User: The target is an HPF/RaiA family ribosome-associated protein from Streptomyces.

Target sequence: MAEGDGVAGRGIRVRLDGSASNNDVAALKAWLEREKPLDDRVRDGQLQILERPRAGGPPGHMGAGMEILLVVIGAGAEAVFRELLDQTRRAVDAWLENRRRVESGDSPEARVDPVNPDQG

Starting minibinder sequence: QEDRRISEEEYRRLSEAMLRELKRLRRAGEQGEAFYELFDLLLLITYVYRNNSSYDEFLALAEKFAAKV

The predicted pose of the binder on its target:
């Protein structure tokens, strides 16, 4: 069997930086799981949403050391992956907008990047 | 009419109360279950206000907030 790319497909990595914590990562994961398009794909066995340690640890001593990985399972068209990436970015942006309202100083930041889920 | 709009003042008063409590918990280092339950309420009332959802839904969320503080 083809290892990694053929079976694992593509992934989307979500990282929180700045004033974010690991509890923020867990809360963002739960928010993403409530998003209808993502939830539908998880139920269909086409997507997994996982929490994992970041390579290199958290930015700074007290920042988030965990990240979120969305693993796209099976073959899919490039357009479907790009739509999923866009949907993920919009959901993260909505969460982040409200999370920033809690801060009076440094704001949390988010990055949403396509990745190969086998390699990080 | 039953479909009363949520006023900016009502939204501001409730959201500011939620934010004060969220900021208190954040500064105390208490970012656990209570913090994120309250944060979810802030997300929901902001959604309800911005999308002109029902006033009854807004009041239900306000009651949930009152029960948690």
């Amino acid at each position: 069997m083809a290892e990694g790319d053929g079976v694992a497909g593509r992934g989307i990595r979500v990282r929180l930086d700045g004033s974010a914590s690991n509890n923020d990562v867990a809360a963002l994961k739960a928010w993403l799981e409530r998003e209808k398009p993502l939830d539908d794909r998880v139920r269909d066995g086409q997507l997994q949403i996982l929490e994992r340690p970041r390579a290199g640890g958290p930015p700074g001593h007290m920042g988030a050391g965990m990240e979120i990985l969305l693993v796209v399972i099976g073959a899919g068209a490039e357009a479907v992956f790009r739509e999923l990436l866009d949907q993920t970015r919009r959901a993260v942006d909505a969460w982040l907008e409200n999370r920033r309202r809690v801060e009076s100083g440094d704001s949390p930041e988010a990055r949403v990047d396509p990745v190969n889920p086998d390699q990080g | 009419q039953e479909d009363r709009r949520i006023s900016e003042e009502e939204y501001r008063r409730l959201s500011e109360a939620m934010l004060r409590e969220l900021k208190r918990l954040r500064r105390a280092g208490e970012q656990g279950e209570a913090f994120y339950e309250l944060f979810d309420l802030l997300l929901l009332i902001t959604y309800v206000y911005r999308n002109n959802s029902s006033y009854d839904e807004f009041l239900a969320l306000a009651e949930k907030f009152a029960a948690k503080v």

Advisor: All structures and outcomes here are computed predictions, with no experimental check.

User: The first step swaps two binder residues, L22Q and Y36R. Leu22 rests on the target's Val102, while Tyr36 lies against its Asn23, Asp24 and Ala27 and hydrogen-bonds to Asp24. What does this do to affinity?

Advisor: It lowers predicted affinity, so the starting design stays. The variant has no reliable placement on the target. Glutamine may cover valine poorly, and arginine lacks tyrosine's flat ring, but either swap could be responsible.

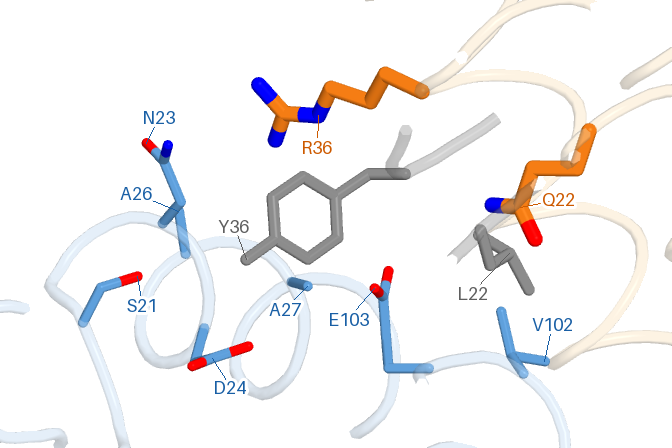
Y36R and L22Q near target Asn23, Asp24 and Val102, with old side chains gray, new ones orange and target residues blue. These views use one predicted model apiece and draw its polar contacts as dashes; the discussion ignores those that don't recur across predictions.

User: In the binder's first helix, Tyr11 hydrogen-bonds to target Arg101 and Lys23 leans on target Val102. Would Y11R with K23E hurt binding?

Advisor: Yes, it's predicted to hurt, and no clear binding mode emerges. The new arginine might repel Arg101, while glutamate offers Val102 a shorter hydrocarbon stretch than lysine does.

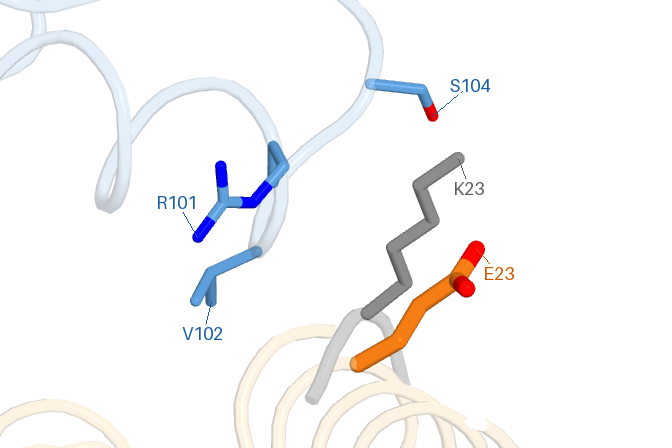
K23E beside target Arg101, Val102 and Ser104.

User: In the second helix, Phe35 touches target Val102, and Leu43 sits against target Trp31, Trp95 and Asn98. Do F35N and L43H leave affinity intact?

Advisor: No, predicted affinity drops, and the binder's position becomes uncertain. Both swaps put more polar groups against largely nonpolar surface, which plausibly costs hydrophobic burial.

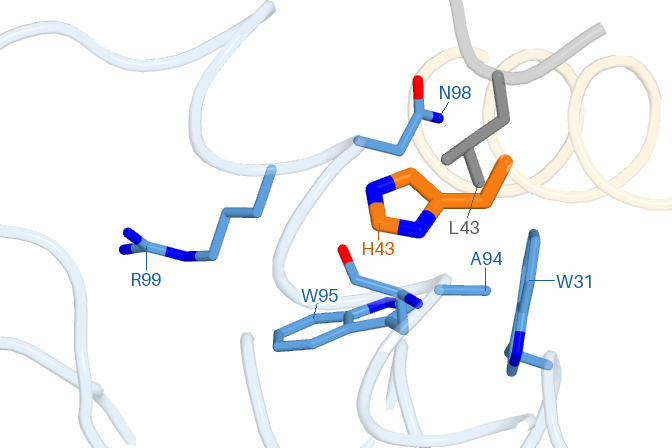
L43H among target Trp31, Trp95 and Asn98.

User: The backbone of binder loop residue Gln31 hydrogen-bonds to target Asn23, near where Tyr36 meets target Asp24. Explain what Q31S with Y36H does to binding.

Advisor: The pair impairs modelled binding and leaves no dependable pose. Serine retains the backbone groups, so the likelier cause is histidine falling short of tyrosine's reach, though this step doesn't separate them.

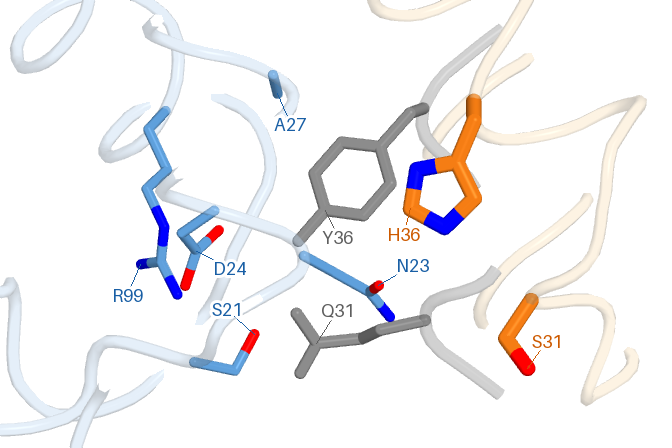
Y36H and Q31S near target Asn23, Asp24 and Ala27.

User: Binder Arg26 forms a salt bridge with target Glu103 but sits near the like charge of target Arg99. Binder Leu42 grazes target Asn98 and Arg101. Is R26F with L42P beneficial, detrimental or neutral?

Advisor: Detrimental, by prediction, with no trustworthy complex to inspect. Phenylalanine cannot keep the salt bridge, and proline probably distorts the second helix.

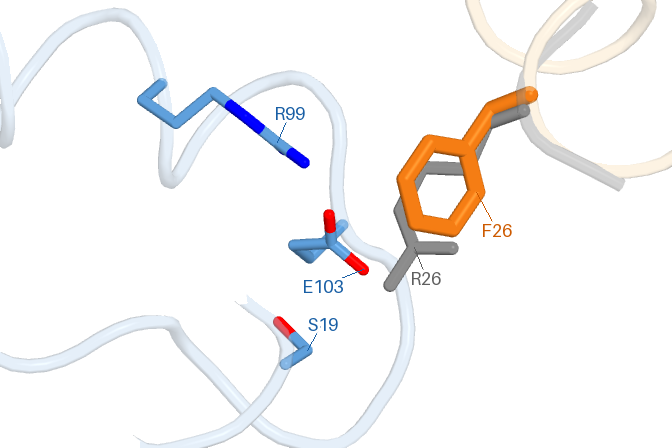
R26F, overlaid on the earlier design's pose, near target Arg99 and Glu103.

User: Binder Lys23 touches target Val102, and Phe39 nestles among target Trp95, Asn98, Arg99 and Val102. What do K23R and F39V do to affinity?

Advisor: They lower computed affinity, and the binding geometry is unresolved. Lysine to arginine is conservative, so suspicion falls on valine, which is probably too small to fill the ring's space.

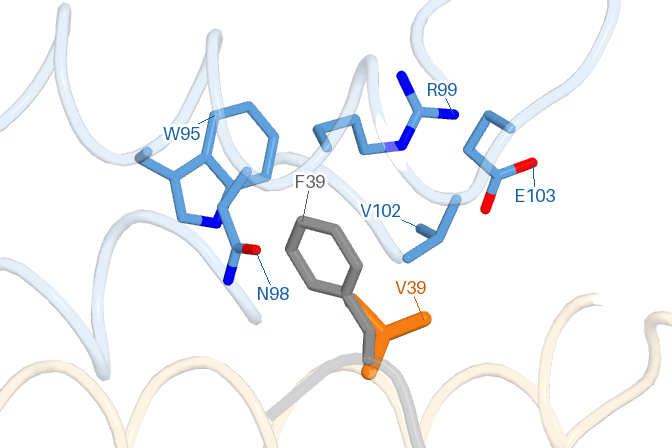
F39V facing target Trp95, Asn98, Arg99 and Val102.

User: Binder Leu42 only brushes target Asn98 and Arg101, and Leu44 has no consistent contact. Would L42Y with L44Q hurt how the binder sticks?

Advisor: No, it's predicted to help greatly, and this becomes the best design so far. Tyr42 lies against Asn98 and hydrogen-bonds to Arg101, while Gln44 meets target Arg34. Binder Phe35 also reaches target Arg99, though binder Arg50 loses its salt bridge to target Glu97. Longer side chains with polar tips seem to suit these polar neighbors, but the swaps share the credit.

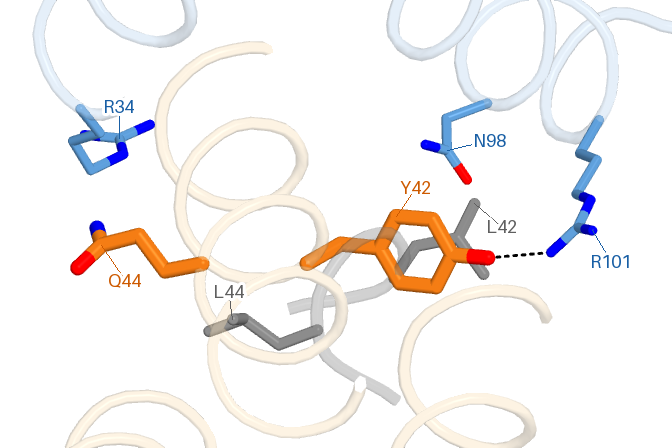
L42Y and L44Q with target Arg34, Asn98 and Arg101.

User: With those swaps kept, Lys23 skims target Arg101 and Val102, and Leu43 rests on target Trp31 and Asn98. Do K23R and L43F leave affinity intact?

Advisor: No, it's expected to drop. Arg23 hydrogen-bonds to Arg101's backbone and Phe43 adds target Trp95. Binder Thr46 and Tyr47 gain contacts with Asn98 and Trp31, respectively, while Phe35 loses target Arg99. These changes are mostly gains and don't explain the decline.

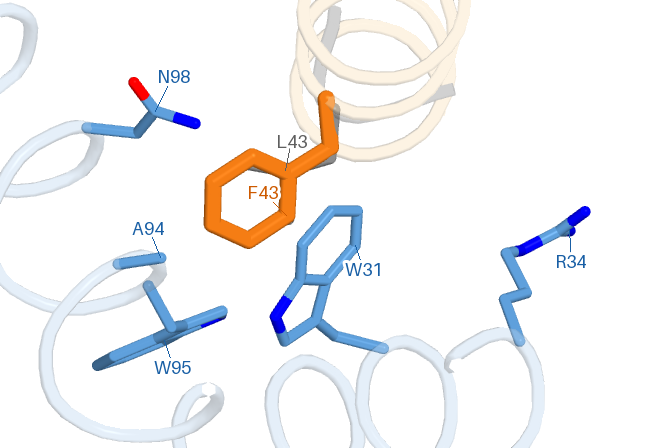
L43F beside target Trp31, Trp95 and Asn98.

User: Binder Leu22 covers target Val102, and Leu43 touches target Trp31 and Asn98. Explain what L22Q with L43I does to binding.

Advisor: It severely impairs predicted binding, with no settled arrangement on the target. L22Q has now appeared in two losing pairs, suggesting Val102 prefers a nonpolar partner, though isoleucine's branching near the backbone may also fit poorly.

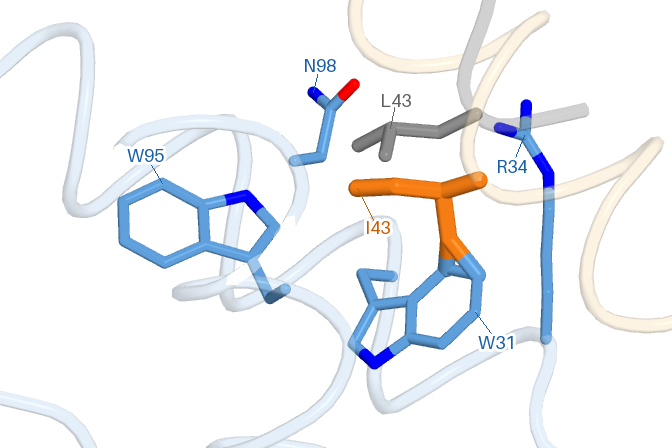
L43I near target Trp31, Arg34, Trp95 and Asn98.

User: Next, L43D replaces that same leucine on target Trp31 and Asn98, and Q44L replaces the glutamine on target Arg34. Beneficial, detrimental or neutral?

Advisor: Strongly detrimental in the prediction. Asp43 touches Trp31 and hydrogen-bonds to target Trp95 and Asn98, Leu44 still meets Arg34, and binder Thr46 engages Asn98. However, binder Phe35 loses target Arg99 and Phe39 loses Asn98. Looser aromatic packing or the loss of glutamine's polar tip may outweigh the new bonds, so aspartate alone can't be blamed.

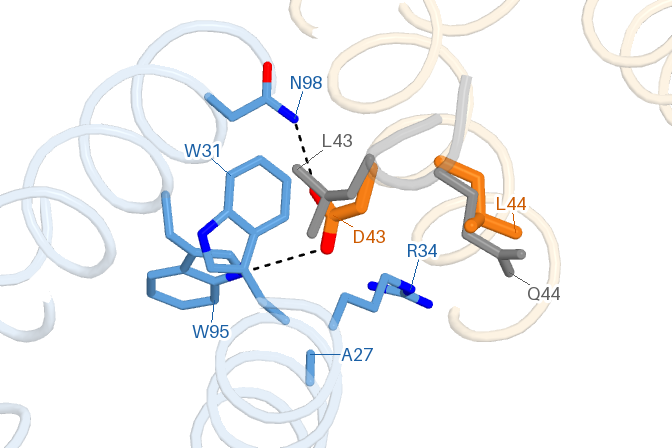
L43D and Q44L with target Trp31, Arg34, Trp95 and Asn98.

User: Binder Phe39 contacts target Trp95, Asn98, Arg99 and Val102, a helical turn from Leu43 on target Trp31 and Asn98. What do F39Q and L43W do to affinity?

Advisor: They lower predicted affinity sharply, and no convincing complex forms. Glutamine gives up a central aromatic surface, and tryptophan may be too bulky beside the target's own tryptophans.

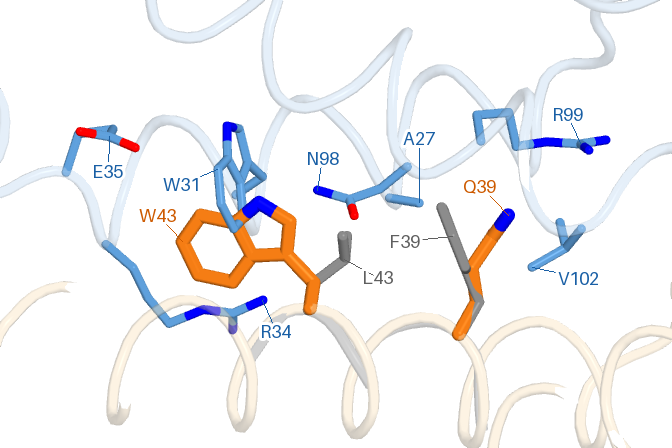
L43W and F39Q, superimposed on the earlier design's pose, near target Trp31, Asn98 and Val102.

User: Binder Leu19 lies against target Arg101 and Val102, while Tyr47 scarcely reaches target Arg34 and Lys36. Would L19E with Y47D hurt binding?

Advisor: No, it's expected to help, and both swaps enter the best design so far. Glu19 rests on Arg101, and Asp47 only grazes Arg34. Binder Phe39 adds target Ala27, and Tyr42 adds Val102. Both acids sit near positive residues, so charge complementarity is a plausible reason, although neither forms a salt bridge.

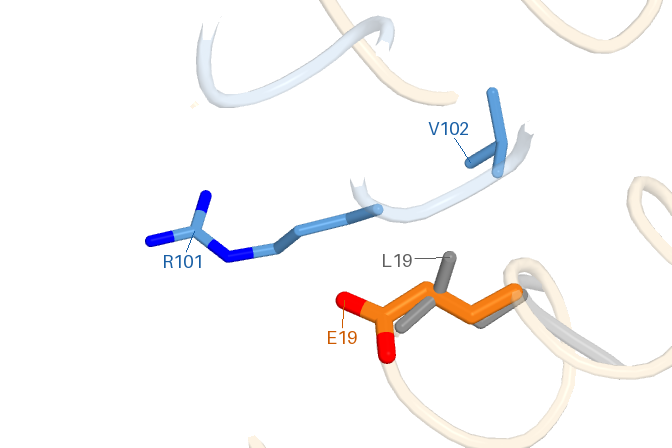
L19E next to target Arg101 and Val102.

User: Now Leu43 touches target Trp31, Trp95 and Asn98, and Asp47 has that faint contact with target Arg34. Do L43D and D47Y leave affinity intact?

Advisor: Predicted affinity actually increases, making this the best design so far. Asp43 keeps Trp31 and hydrogen-bonds to Trp95 and Asn98. The restored Tyr47 lies across Trp31 and Arg34 and bonds to Arg34's backbone. Binder Thr46 engages Asn98, and Arg27 reaches target Ser104. The earlier, losing Asp43 variant differs only in having leucines at 19 and 44, so aspartate seems to work in the company of Glu19, Gln44 or both.

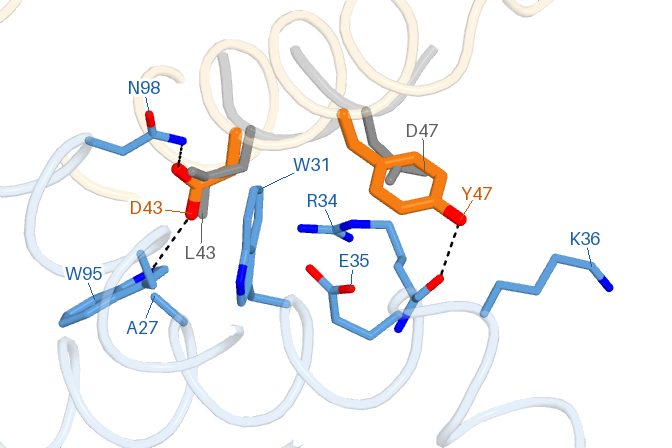
L43D and D47Y among target Trp31, Arg34, Trp95 and Asn98.

User: From there, Lys23 rests on target Val102, and Tyr47 on target Trp31 and Arg34. Explain what K23R with Y47Q does to binding.

Advisor: It leaves modelled binding about the same, so neither swap is kept. Arg23 holds Val102 and bonds to target Arg101's backbone. Gln47 preserves tyrosine's packing partners and hydrogen-bonds to Trp31's backbone, Arg34 and target Glu35. Binder Thr46 gains Trp31, while Arg27 loses target Ser104. Glutamine's bonds may make up for the missing ring.

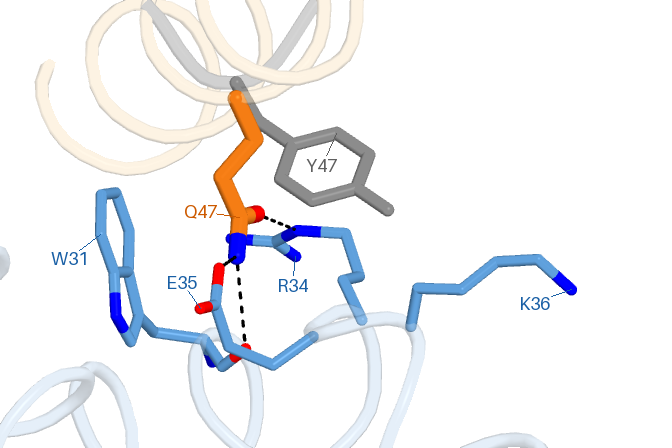
Y47Q near target Trp31, Arg34 and Glu35.

User: Binder Glu19 touches target Arg101, and Phe35 covers target Arg99 and Val102. Is E19W with F35I beneficial, detrimental or neutral?

Advisor: It's predicted to be highly detrimental. The binder adopts a different pose, with Trp19 against target Leu50 and Leu69 and Ile35 lacking any stable contact. Removing the phenyl ring may weaken the original site while tryptophan favors another hydrophobic patch.

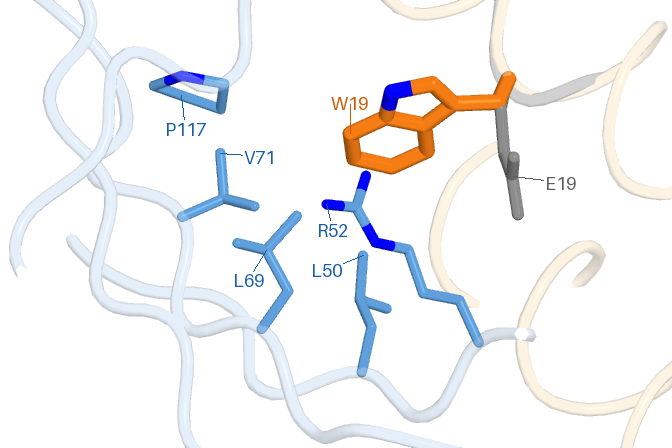
E19W near target Leu50 and Leu69, with the old binder overlaid on the new pose.

User: Binder Glu19 sits on target Arg101, and Phe39 spans target Ala27, Trp95, Asn98, Arg99 and Val102. What do E19D and F39D do to affinity?

Advisor: They lower computed affinity steeply, and the binder can't be placed with confidence. Burying a charge in the ring's position is the likely cost, consistent with losses in every pair that replaces Phe39. The shorter acid at 19 may contribute.

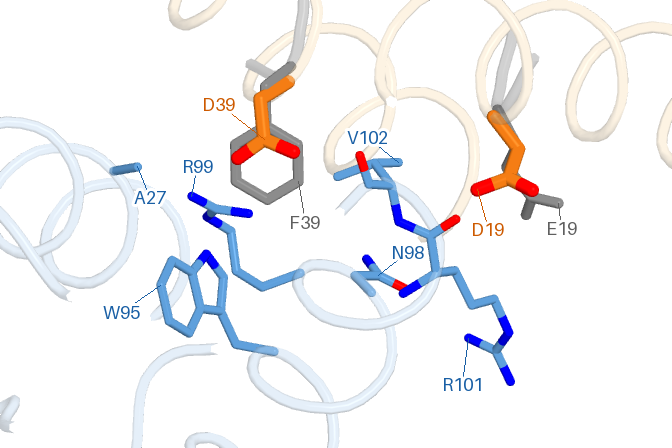
F39D and E19D, laid over the earlier design's pose, near target Trp95, Arg101 and Val102.

User: Binder Arg27 touches target Ser104, and Tyr42 lies on target Asn98 and Val102. Would R27T with Y42H hurt binding?

Advisor: Yes, it's predicted to hurt badly. Thr27 makes no lasting contact, and His42 hydrogen-bonds to Asn98 but misses Val102. Binder Phe35 loses target Arg99 and Val102, and Phe39 loses Asn98. Tyrosine's larger ring may help seat this whole cluster, though R27T could matter too.

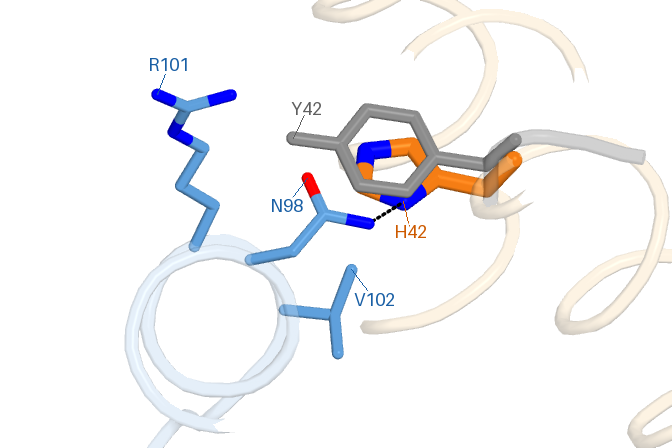
Y42H beside target Asn98, Arg101 and Val102.

User: Binder Lys23 and Tyr42 both touch target Val102, and the tyrosine also covers target Asn98. Do K23R and Y42L leave affinity intact?

Advisor: No, predicted affinity falls a long way. Leu42 hardly reaches either residue. Arg23 keeps Val102 and bonds to target Arg101's backbone, and binder Glu19 gains Val102 and a salt bridge to Arg101. Binder Arg27 loses target Ser104, and Tyr47 loses its bond to target Arg34. Since K23R also appears in a neutral step, losing tyrosine is the likelier cause.

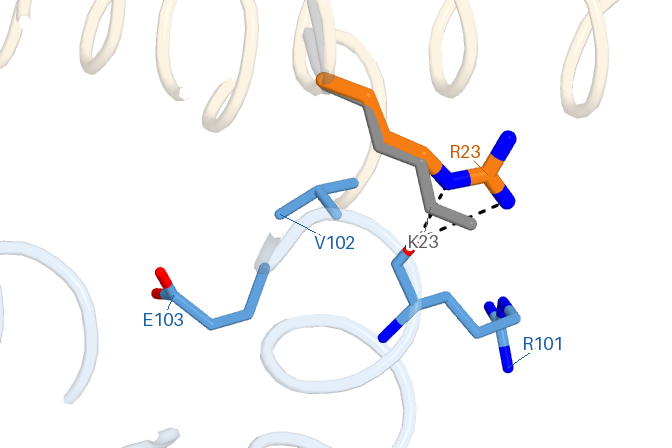
K23R near target Arg101, Val102 and Glu103.

User: Binder Arg26 pairs with target Glu103 close to target Arg99, and Tyr42 rests on target Asn98 and Val102. Explain what R26Y with Y42N does to binding.

Advisor: It greatly impairs predicted binding and yields no credible pose. The lost salt bridge and the smaller side chain at 42 probably outweigh any relief from repulsion by Arg99.

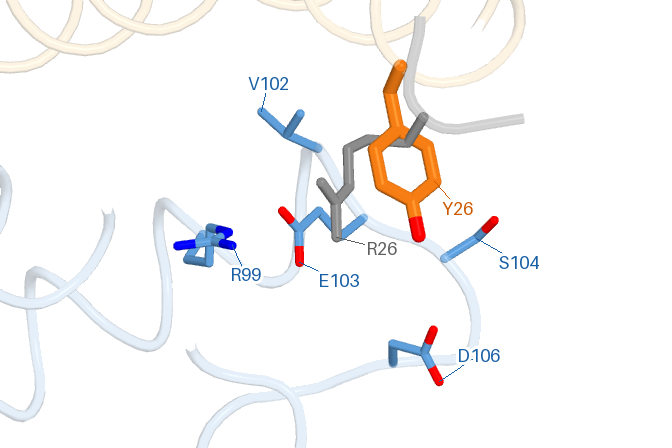
R26Y beside target Arg99, Val102 and Glu103.

User: Which design is best overall?

Advisor: The one from the L43D and D47Y step. It differs from the start by L19E, L42Y, L43D and L44Q, has a confidently modelled interface and is predicted to bind far better.

Final sequence: QEDRRISEEEYRRLSEAMERELKRLRRAGEQGEAFYELFDLYDQITYVYRNNSSYDEFLALAEKFAAKV

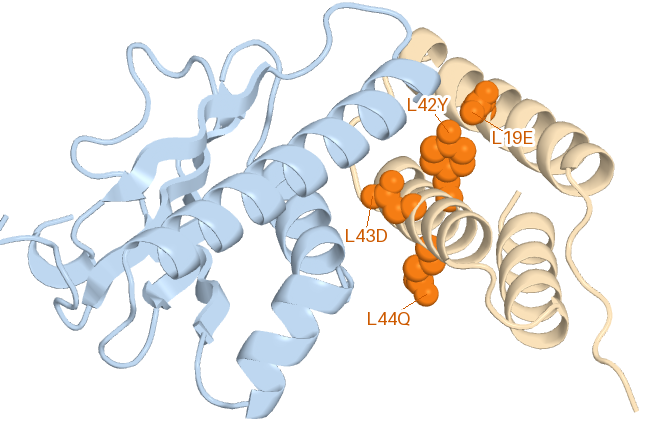
The whole final complex, with the target pale blue, the binder pale orange and side chains that differ from the start as orange spheres.

User: What does this target want from a binder?

Advisor: The predictions favor an aromatic core on the binder's second helix: Phe35, Phe39 and Tyr42 over the target surface formed by Trp95, Asn98, Arg99 and Val102, with Tyr36 at target Asn23 and Asp24. From the first helix, Leu22 and Lys23 add hydrocarbon cover for Val102.

Around that core, they favor polar partners: Glu19 by target Arg101, Arg26 by target Glu103, and Asp40 and Gln44 by target Arg34. In that setting, Asp43 can hydrogen-bond to Trp95 and Asn98, and position 47 appears to accept tyrosine or glutamine against target Trp31 and Arg34.

They disfavor replacing the core aromatics, putting glutamine at 22, adding a bulky ring at 43 or placing proline within the second helix. Because the swaps come in pairs, each single-position preference is an inference, and extra contacts alone don't guarantee better predicted binding.